A methionine on a helix of the target, a putative bacterial pre-16S rRNA nuclease, sits ringed by side chains from an 85-residue helical minibinder. Every structure here is computed rather than measured, and each change in binding reflects how a prediction model judges that variant's interface.

Target sequence: MKYLGVDFGMKRAGLAVSQGQLATPWKTVEGKGWLDLAEKISQIVSEENFEKIVVGLPEGQMGKKVQKFINLLLKKSLDVVSADETLTSKGAFKLMITTGKGKEKRKSDDAVAAALILQNYLDELTG

Starting binder: SKKIKEEKKAFIGFMLYVGKAFIEKHKDDPKYQDFIEEILKLKNKDEKVTKFLDLLEEYAINVNSKFILKFVRRQRKRMKFFLSQ

Modelled complex:
Amino acid sequence: MKYLGVDFGMKRAGLAVSQGQLATPWKTVEGKGWLDLAEKISQIVSEENFEKIVVGLPEGQMGKKVQKFINLLLKKSLDVVSADETLTSKGAFKLMITTGKGKEKRKSDDAVAAALILQNYLDELTG
Amino acid sequence: SKKIKEEKKAFIGFMLYVGKAFIEKHKDDPKYQDFIEEILKLKNKDEKVTKFLDLLEEYAINVNSKFILKFVRRQRKRMKFFLSQ
């Protein structure tokens, strides 16, 4: 099964991929805002034939926008799940690795965060 | 087998990516600095990942994160499997 992991933000999303049990950081996608970003990710899902999308779910207003993104994918009959119902898990991964230094470093950190989110989801499937 | 070797390579690559990001953030933290220096001196990737998992577990305990601790312990089990092959 081909998985996409998504660390969805306001203007930037980190992406990770898996063909099975192991996640790999892939790339970062930028948009003009969350709607533009959501459309770009939806196109990638279609073009790359991802079968399941795992999305990190943050707290607050961003969580509401992530839920709207999830609903948009569900309307397209895509298999979408939110990873880790506890909101502290996303914050824990980002706190662990994010320096905030440099544009290229932030892009790399976002893709690594997406891979950590996806890897945690895949591990939960096997117990 | 060939599939297991490819899976190990992907896992090592993933953990090295995570390790690089972690080290970049924590290299100047006195709690982790010596541990990080030991990891950077290792030449063998398997040894680097094994030692990094030790560091991540210590980090998870220090910040009291059950989520990171559970994640690390699963990755350690996966590493032990690959080393036994």

That methionine is target M96. The binder meets it and the surrounding surface mainly through helices 1 and 4, with some help from helix 3. Each step makes substitutions in the binder and is compared with the best design so far.

The first step pairs A21S, in helix 1 against target I97, with R74K, in helix 4, where arginine lies against target D123 and forms a salt bridge with E124. Given these substitutions, the model expects binding to be about the same, and neither is kept. The serine adds a hydrogen bond to target D109, while the lysine trades the salt bridge for a hydrogen bond to the D123 backbone. Gain and loss may cancel.

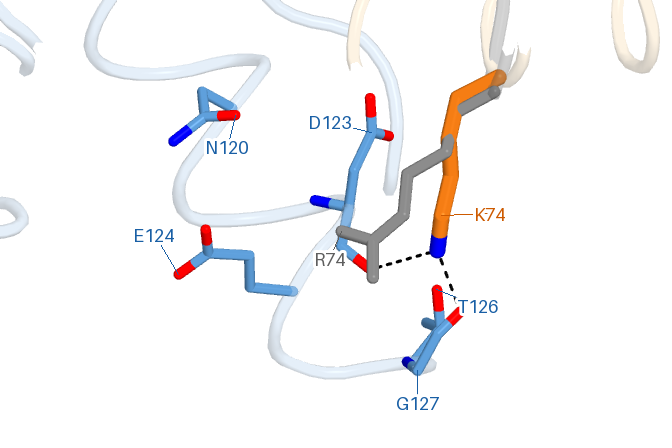
R74K, with the old side chain in gray, the new one in orange, and target residues including D123 and E124 in blue. Dashes in these pictures mark polar contacts in a single prediction; some don't hold up in repeat predictions, and the text doesn't count them.

Next, F22K replaces a helix 1 ring touching target M96, and F67R a helix 4 ring touching target S89, F93 and N120. The prediction marks this as probably a far worse binder, and it is dropped. The model cannot place the variant reliably. Burying charges on a largely nonpolar surface is a plausible cost, though either substitution could be responsible.

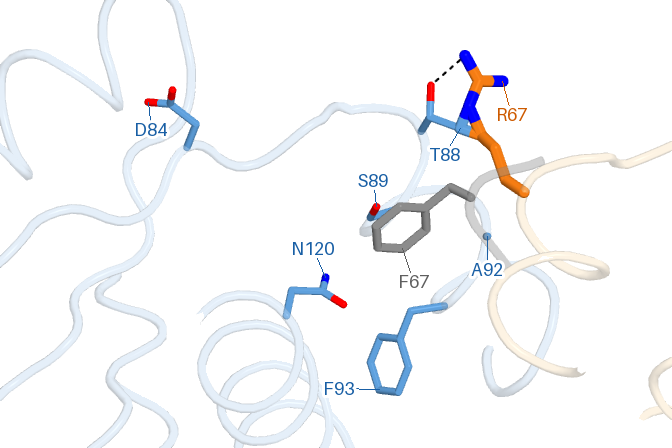
F67R beside target S89, A92, F93 and N120.

F11N changes a helix 1 phenylalanine resting on L22, in a target loop. For binding to the target, it is predicted to be harmful, so F11 stays. Asparagine still reaches L22, but binder V18, F71 and R74 lose contact with target L116, N120 and E124, respectively. The large ring may help seat the whole binder.

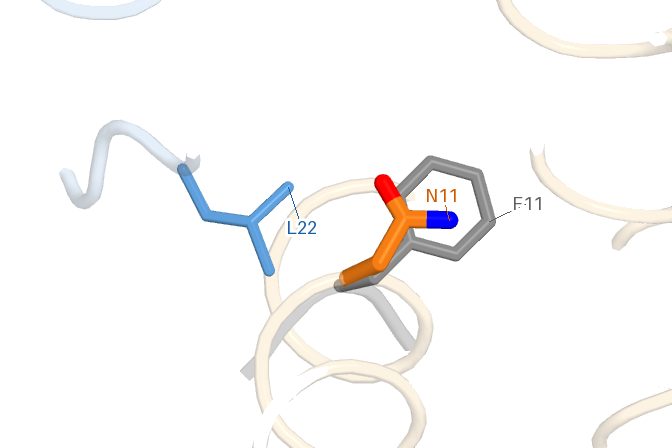
F11N beside target L22.

E24D shortens a helix 1 side chain lying against target K105, while E58F alters a helix 3 position with no steady target contact. Given this pair, the model expects improved binding, and both are carried forward. The aspartate forms a salt bridge with K105, binder F67 gains contact with target A92, and binder F58 stays off the interface. The charge pairing is an appealing explanation, but the two substitutions are not tested separately here.

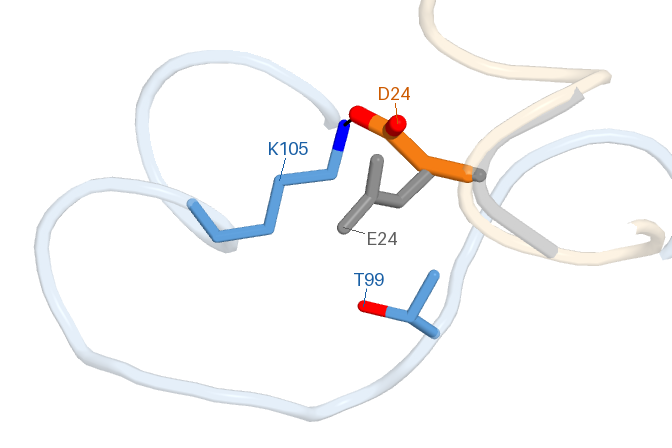
E24D near target T99 and K105.

In helix 4, K70R changes a lysine that pairs with target E124, and R78M an arginine that touches target L22 and pairs with D123. The result is predicted to be a much poorer binder and is set aside. No dependable bound arrangement emerges. Since K70R preserves its charge, losing the charge at 78 is the likelier cause, though unproven.

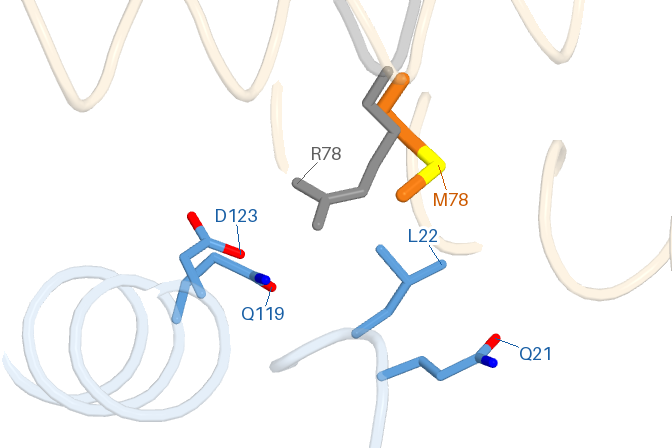
R78M near target L22, Q119 and D123.

F71Y adds a hydroxyl to a helix 4 ring nestled among target F93, L116, Q119 and N120. Its computed effect on binding is harmful, and phenylalanine is retained. The variant's placement is uncertain, but this pocket may offer a hydroxyl neither room nor a suitable partner.

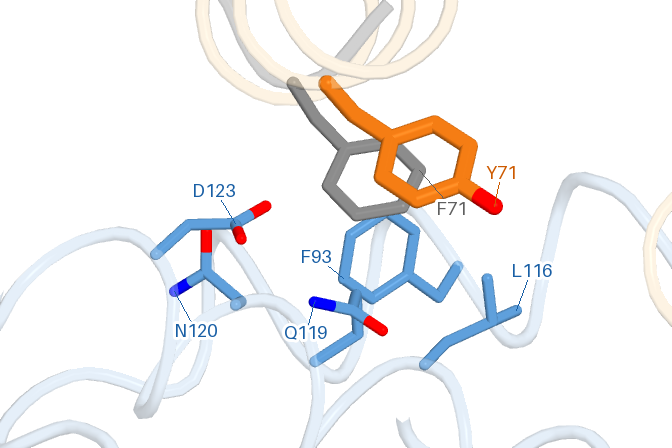
F71Y among target F93, L116, Q119 and N120.

F71L puts a smaller side chain at that same position, and Q75H replaces the glutamine one turn along, which hydrogen-bonds to target D123. With both, the model expects greatly diminished binding, so neither stays. It finds no trustworthy fit. An underfilled pocket, a disturbed hydrogen bond or both could account for this.

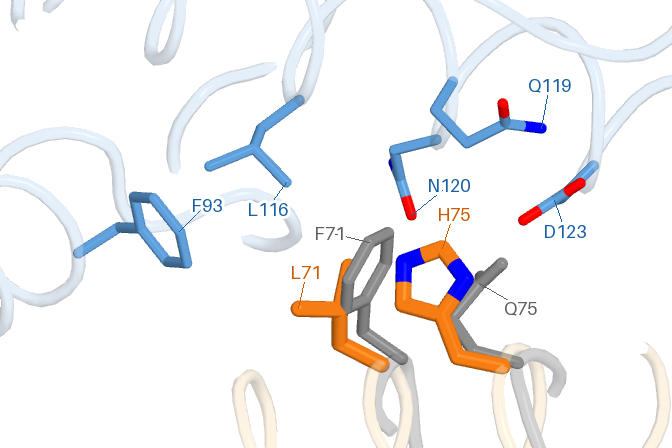
F71L and Q75H with target F93, L116, Q119 and D123.

F67Y and I68W enlarge neighbors in helix 4, the first touching target S89, A92, F93 and N120, the second target A92 and M96. The model's verdict is probably a far weaker binder, and the pair is discarded. The new contacts cannot be read with confidence. Extra bulk, particularly from tryptophan, may hold the binder off the target helix.

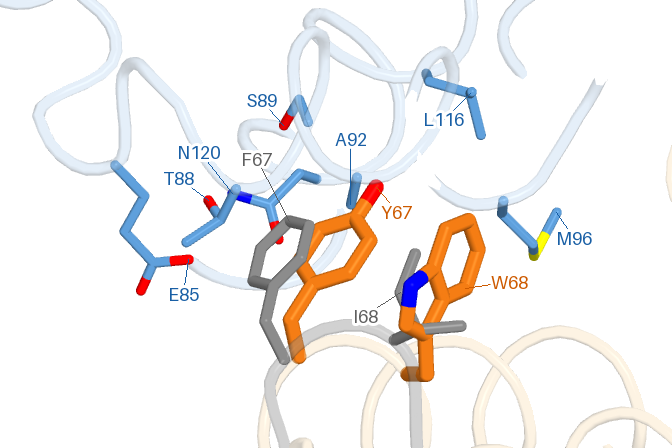
F67Y and I68W near target S89, A92, M96 and N120.

H26V replaces a helix 1 histidine that hydrogen-bonds to the backbone of target M96. For binding, this is predicted to be very harmful, and H26 remains. The model no longer settles on a binding mode. Valine's side chain cannot make that hydrogen bond, and its branched shape suits helices less well, so either property may matter.

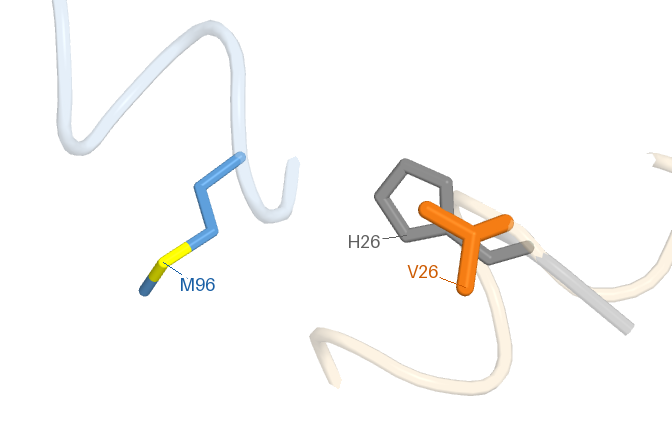
H26V beside target M96, with the variant laid onto the earlier design's pose.

Y17A cuts a helix 1 tyrosine, which leans on target P25, down to a methyl group. Given this substitution, the model expects much better binding, and the variant becomes the best design so far. Alanine only grazes target P25 and V112, so no new contact explains the gain. Perhaps the tyrosine crowds the interface: a residue can touch the target without helping.

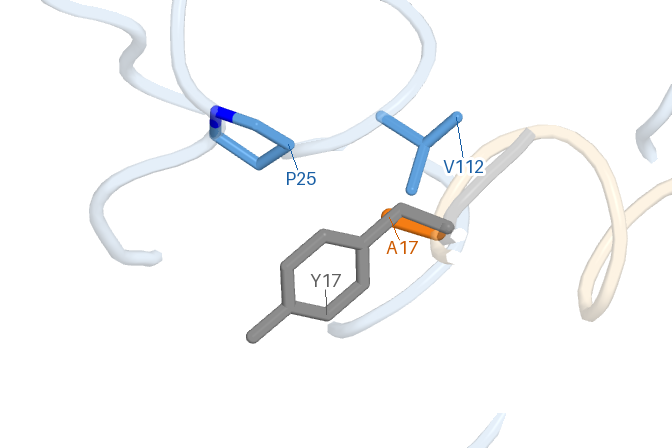
Y17A beside target P25 and V112.

D24E restores glutamate where aspartate pairs with target K105, and F67L replaces the ring on target S89, A92, F93 and N120. The prediction reads as probably a neutral change, which is not adopted. Glutamate now makes the salt bridge too, so that pairing does not require aspartate. Leucine keeps only the S89 contact, while binder F14 gains target P25. A smaller nonpolar residue may suffice at 67.

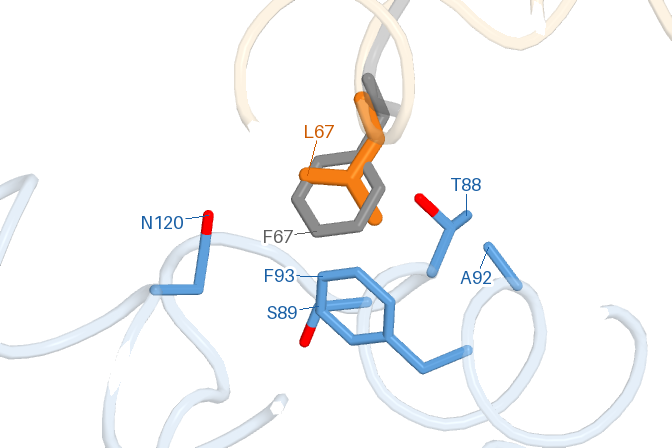
F67L near target S89, A92, F93 and N120.

R74M and R78A remove positive charges from helix 4, where R74 touches target D123 and pairs with E124, and R78 touches target L22 and pairs with D123. The modelled effect on binding is severely harmful, so both arginines stay. No reliable complex is predicted, plausibly because the target's acidic patch loses its main partners.

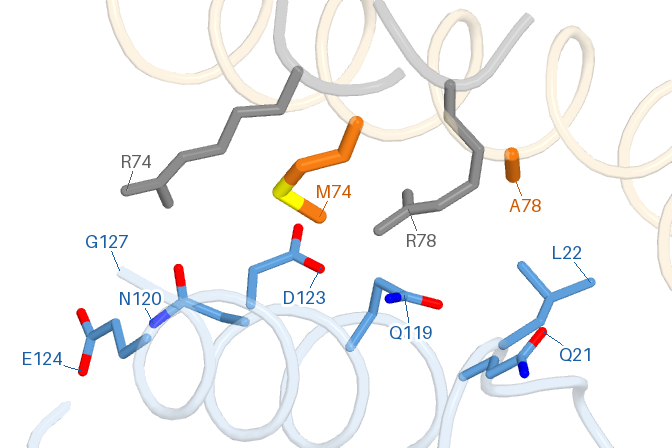
R74M and R78A near target L22, D123 and E124.

In helix 1, E7I changes a glutamate touching target L22. It comes with K25Q, at a lysine that lies along target L95, I97, T98 and T99 and hydrogen-bonds to the L95 and T98 backbone. Given the pair, the model expects diminished binding, and both are dropped. Isoleucine still touches L22. Glutamine lets go of L95 and bonds to the T98 and T99 backbone, while binder K27 replaces K20 in sitting near the like charge of target K105. These shifts do not single out a cause.

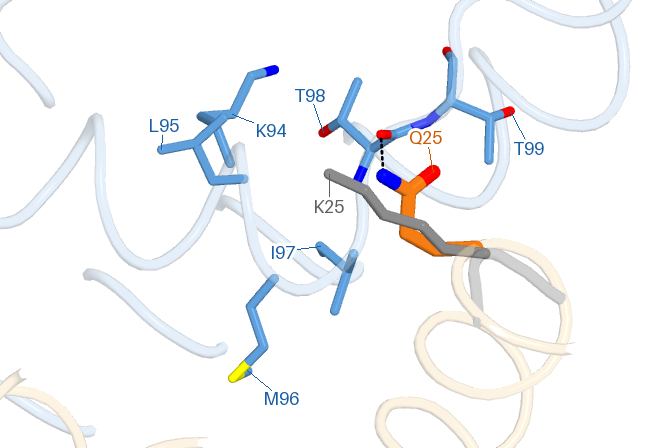
K25Q alongside target L95, I97, T98 and T99.

R74E reverses the charge of the arginine facing target D123 and E124. This is predicted to be a worse binder and goes no further. The glutamate loses the salt bridge and scarcely reaches D123. Repulsion between acids is a likely reason, consistent with the earlier tolerance of lysine here.

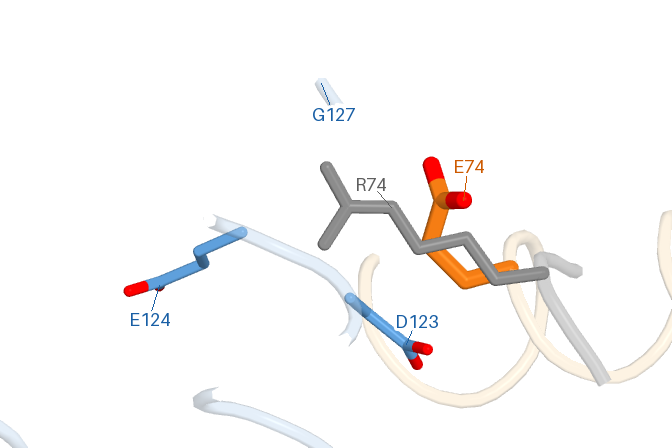
R74E near target D123, E124 and G127.

K25S shortens the lysine that runs along target L95 and I97 to T99. For binding, it is computed to be inconsequential, and the lysine stays. Serine keeps the I97 contact and the hydrogen bond to the T98 backbone, and binder D24 gains a backbone hydrogen bond with target K101. Neither length nor charge seems essential at 25.

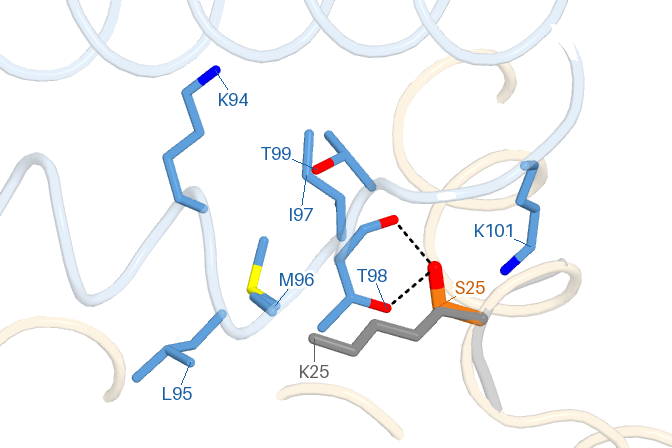
K25S near target I97, T98 and K101.

F14L replaces a helix 1 ring on target A115, L116 and Q119, while T50V changes a helix 3 residue with no lasting target contact. With these, the model expects essentially unaltered binding, and the best design so far stands. Leucine touches target P25 and Q119, binder A10 picks up target L22, and binder V50 remains uninvolved. The redistributed packing may make up for the missing ring.

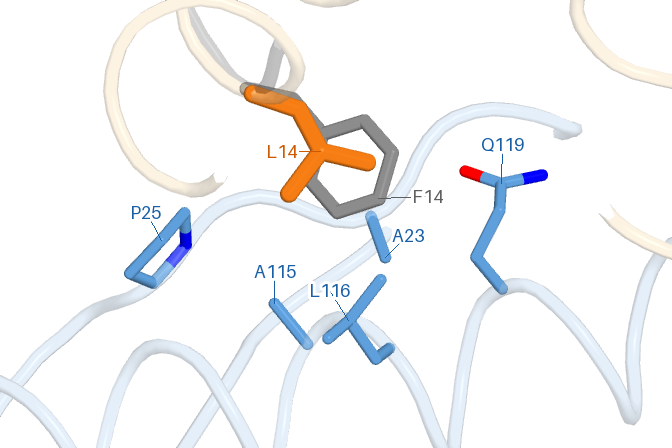
F14L among target P25, A115, L116 and Q119.

Q75K puts a positive charge where helix 4 glutamine hydrogen-bonds to target D123. The prediction points to a far worse binder, so Q75 is kept. Lysine does form a salt bridge with D123 and touches target Q119, but binder E7 loses target L22 and binder F71 loses target N120. Accommodating the longer side chain may shift the binder at a cost the salt bridge cannot repay.

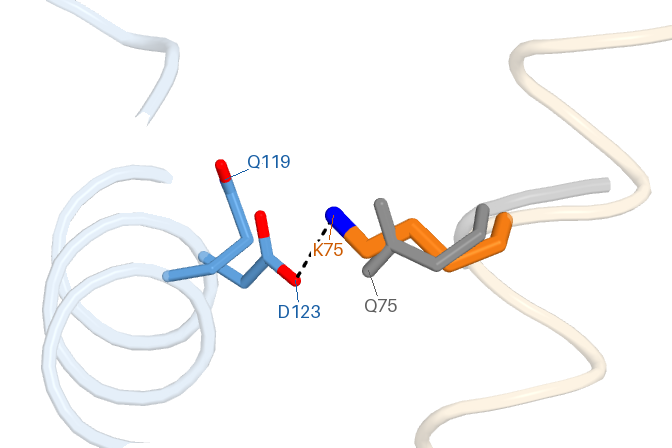
Q75K beside target Q119 and D123.

F67N swaps the ring on target S89, A92, F93 and N120 for a small amide. The predicted effect on binding is harmful, and the substitution is rejected. Asparagine hydrogen-bonds to S89 and loses the other contacts. Leucine loses those too in an otherwise similar, neutral variant, which suggests that nonpolar character matters more here than reach.

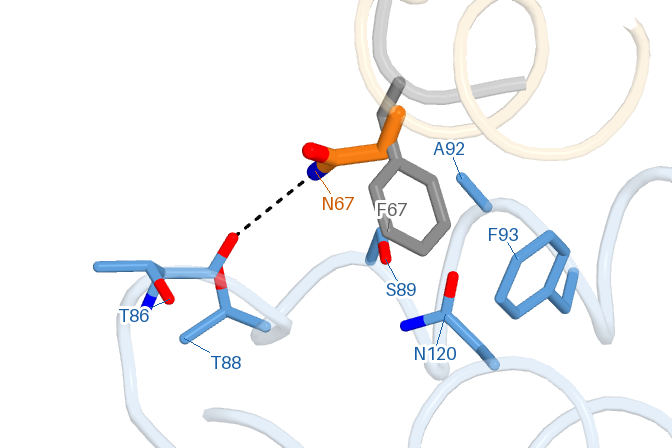
F67N near target S89, A92, F93 and N120.

A10I enlarges a helix 1 alanine that just brushes target L22 and T24, and R76A trims a helix 4 arginine with no steady target contact. Given both, the model expects improved binding, and both are kept. Isoleucine rests against L22, while binder A76 stays clear of the target. Better cover for that leucine may be the reason, although a contribution from R76A cannot be excluded.

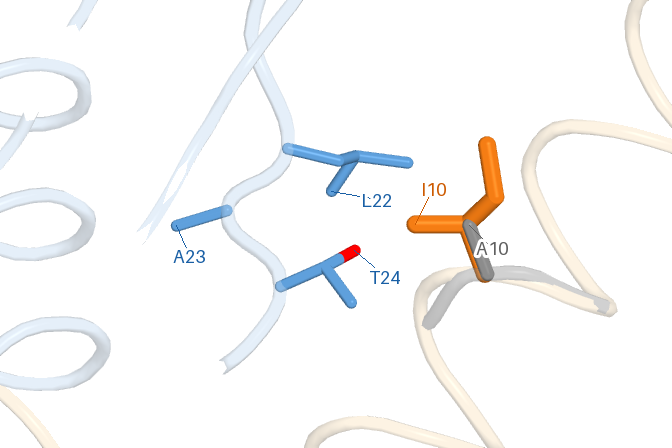
A10I beside target L22, A23 and T24.

The best design overall carries A10I, Y17A, E24D, E58F and R76A. It is predicted to bind far better than the start, with a confidently modelled interface.

Final binder: SKKIKEEKKIFIGFMLAVGKAFIDKHKDDPKYQDFIEEILKLKNKDEKVTKFLDLLEFYAINVNSKFILKFVRRQAKRMKFFLSQ

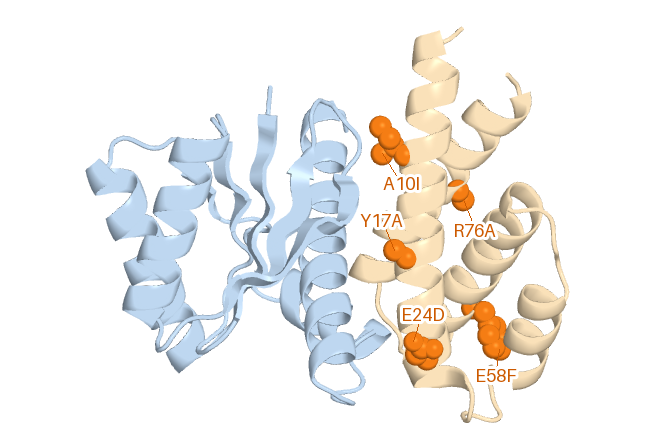
The final complex, with the target in pale blue, the binder in pale orange, and side chains that differ from the start as orange spheres.

The predictions favor a nonpolar center with well-matched polar edges. On binder helix 1, they favor hydrophobic side chains at 10 and 11 against target L22, a small residue at 17, an acid at 24 facing target K105, and histidine at 26 for the backbone of target M96. Binder positions 14 and 25 appear more forgiving, accepting leucine and serine, respectively. The center is best served by phenylalanine at binder position 71 and a nonpolar residue at 67, with binder F22 and I68 left in place around target M96.

Facing target D123 and E124, the predictions favor positive side chains at binder positions 74 and 78, with a neutral glutamine at 75. They count against an acid at 74, lysine at 75, tyrosine at 17 or 71, and asparagine at 11 or 67. On the evidence of paired substitutions, they also discourage adding charge or bulk where the binder meets the target helix from S89 to M96.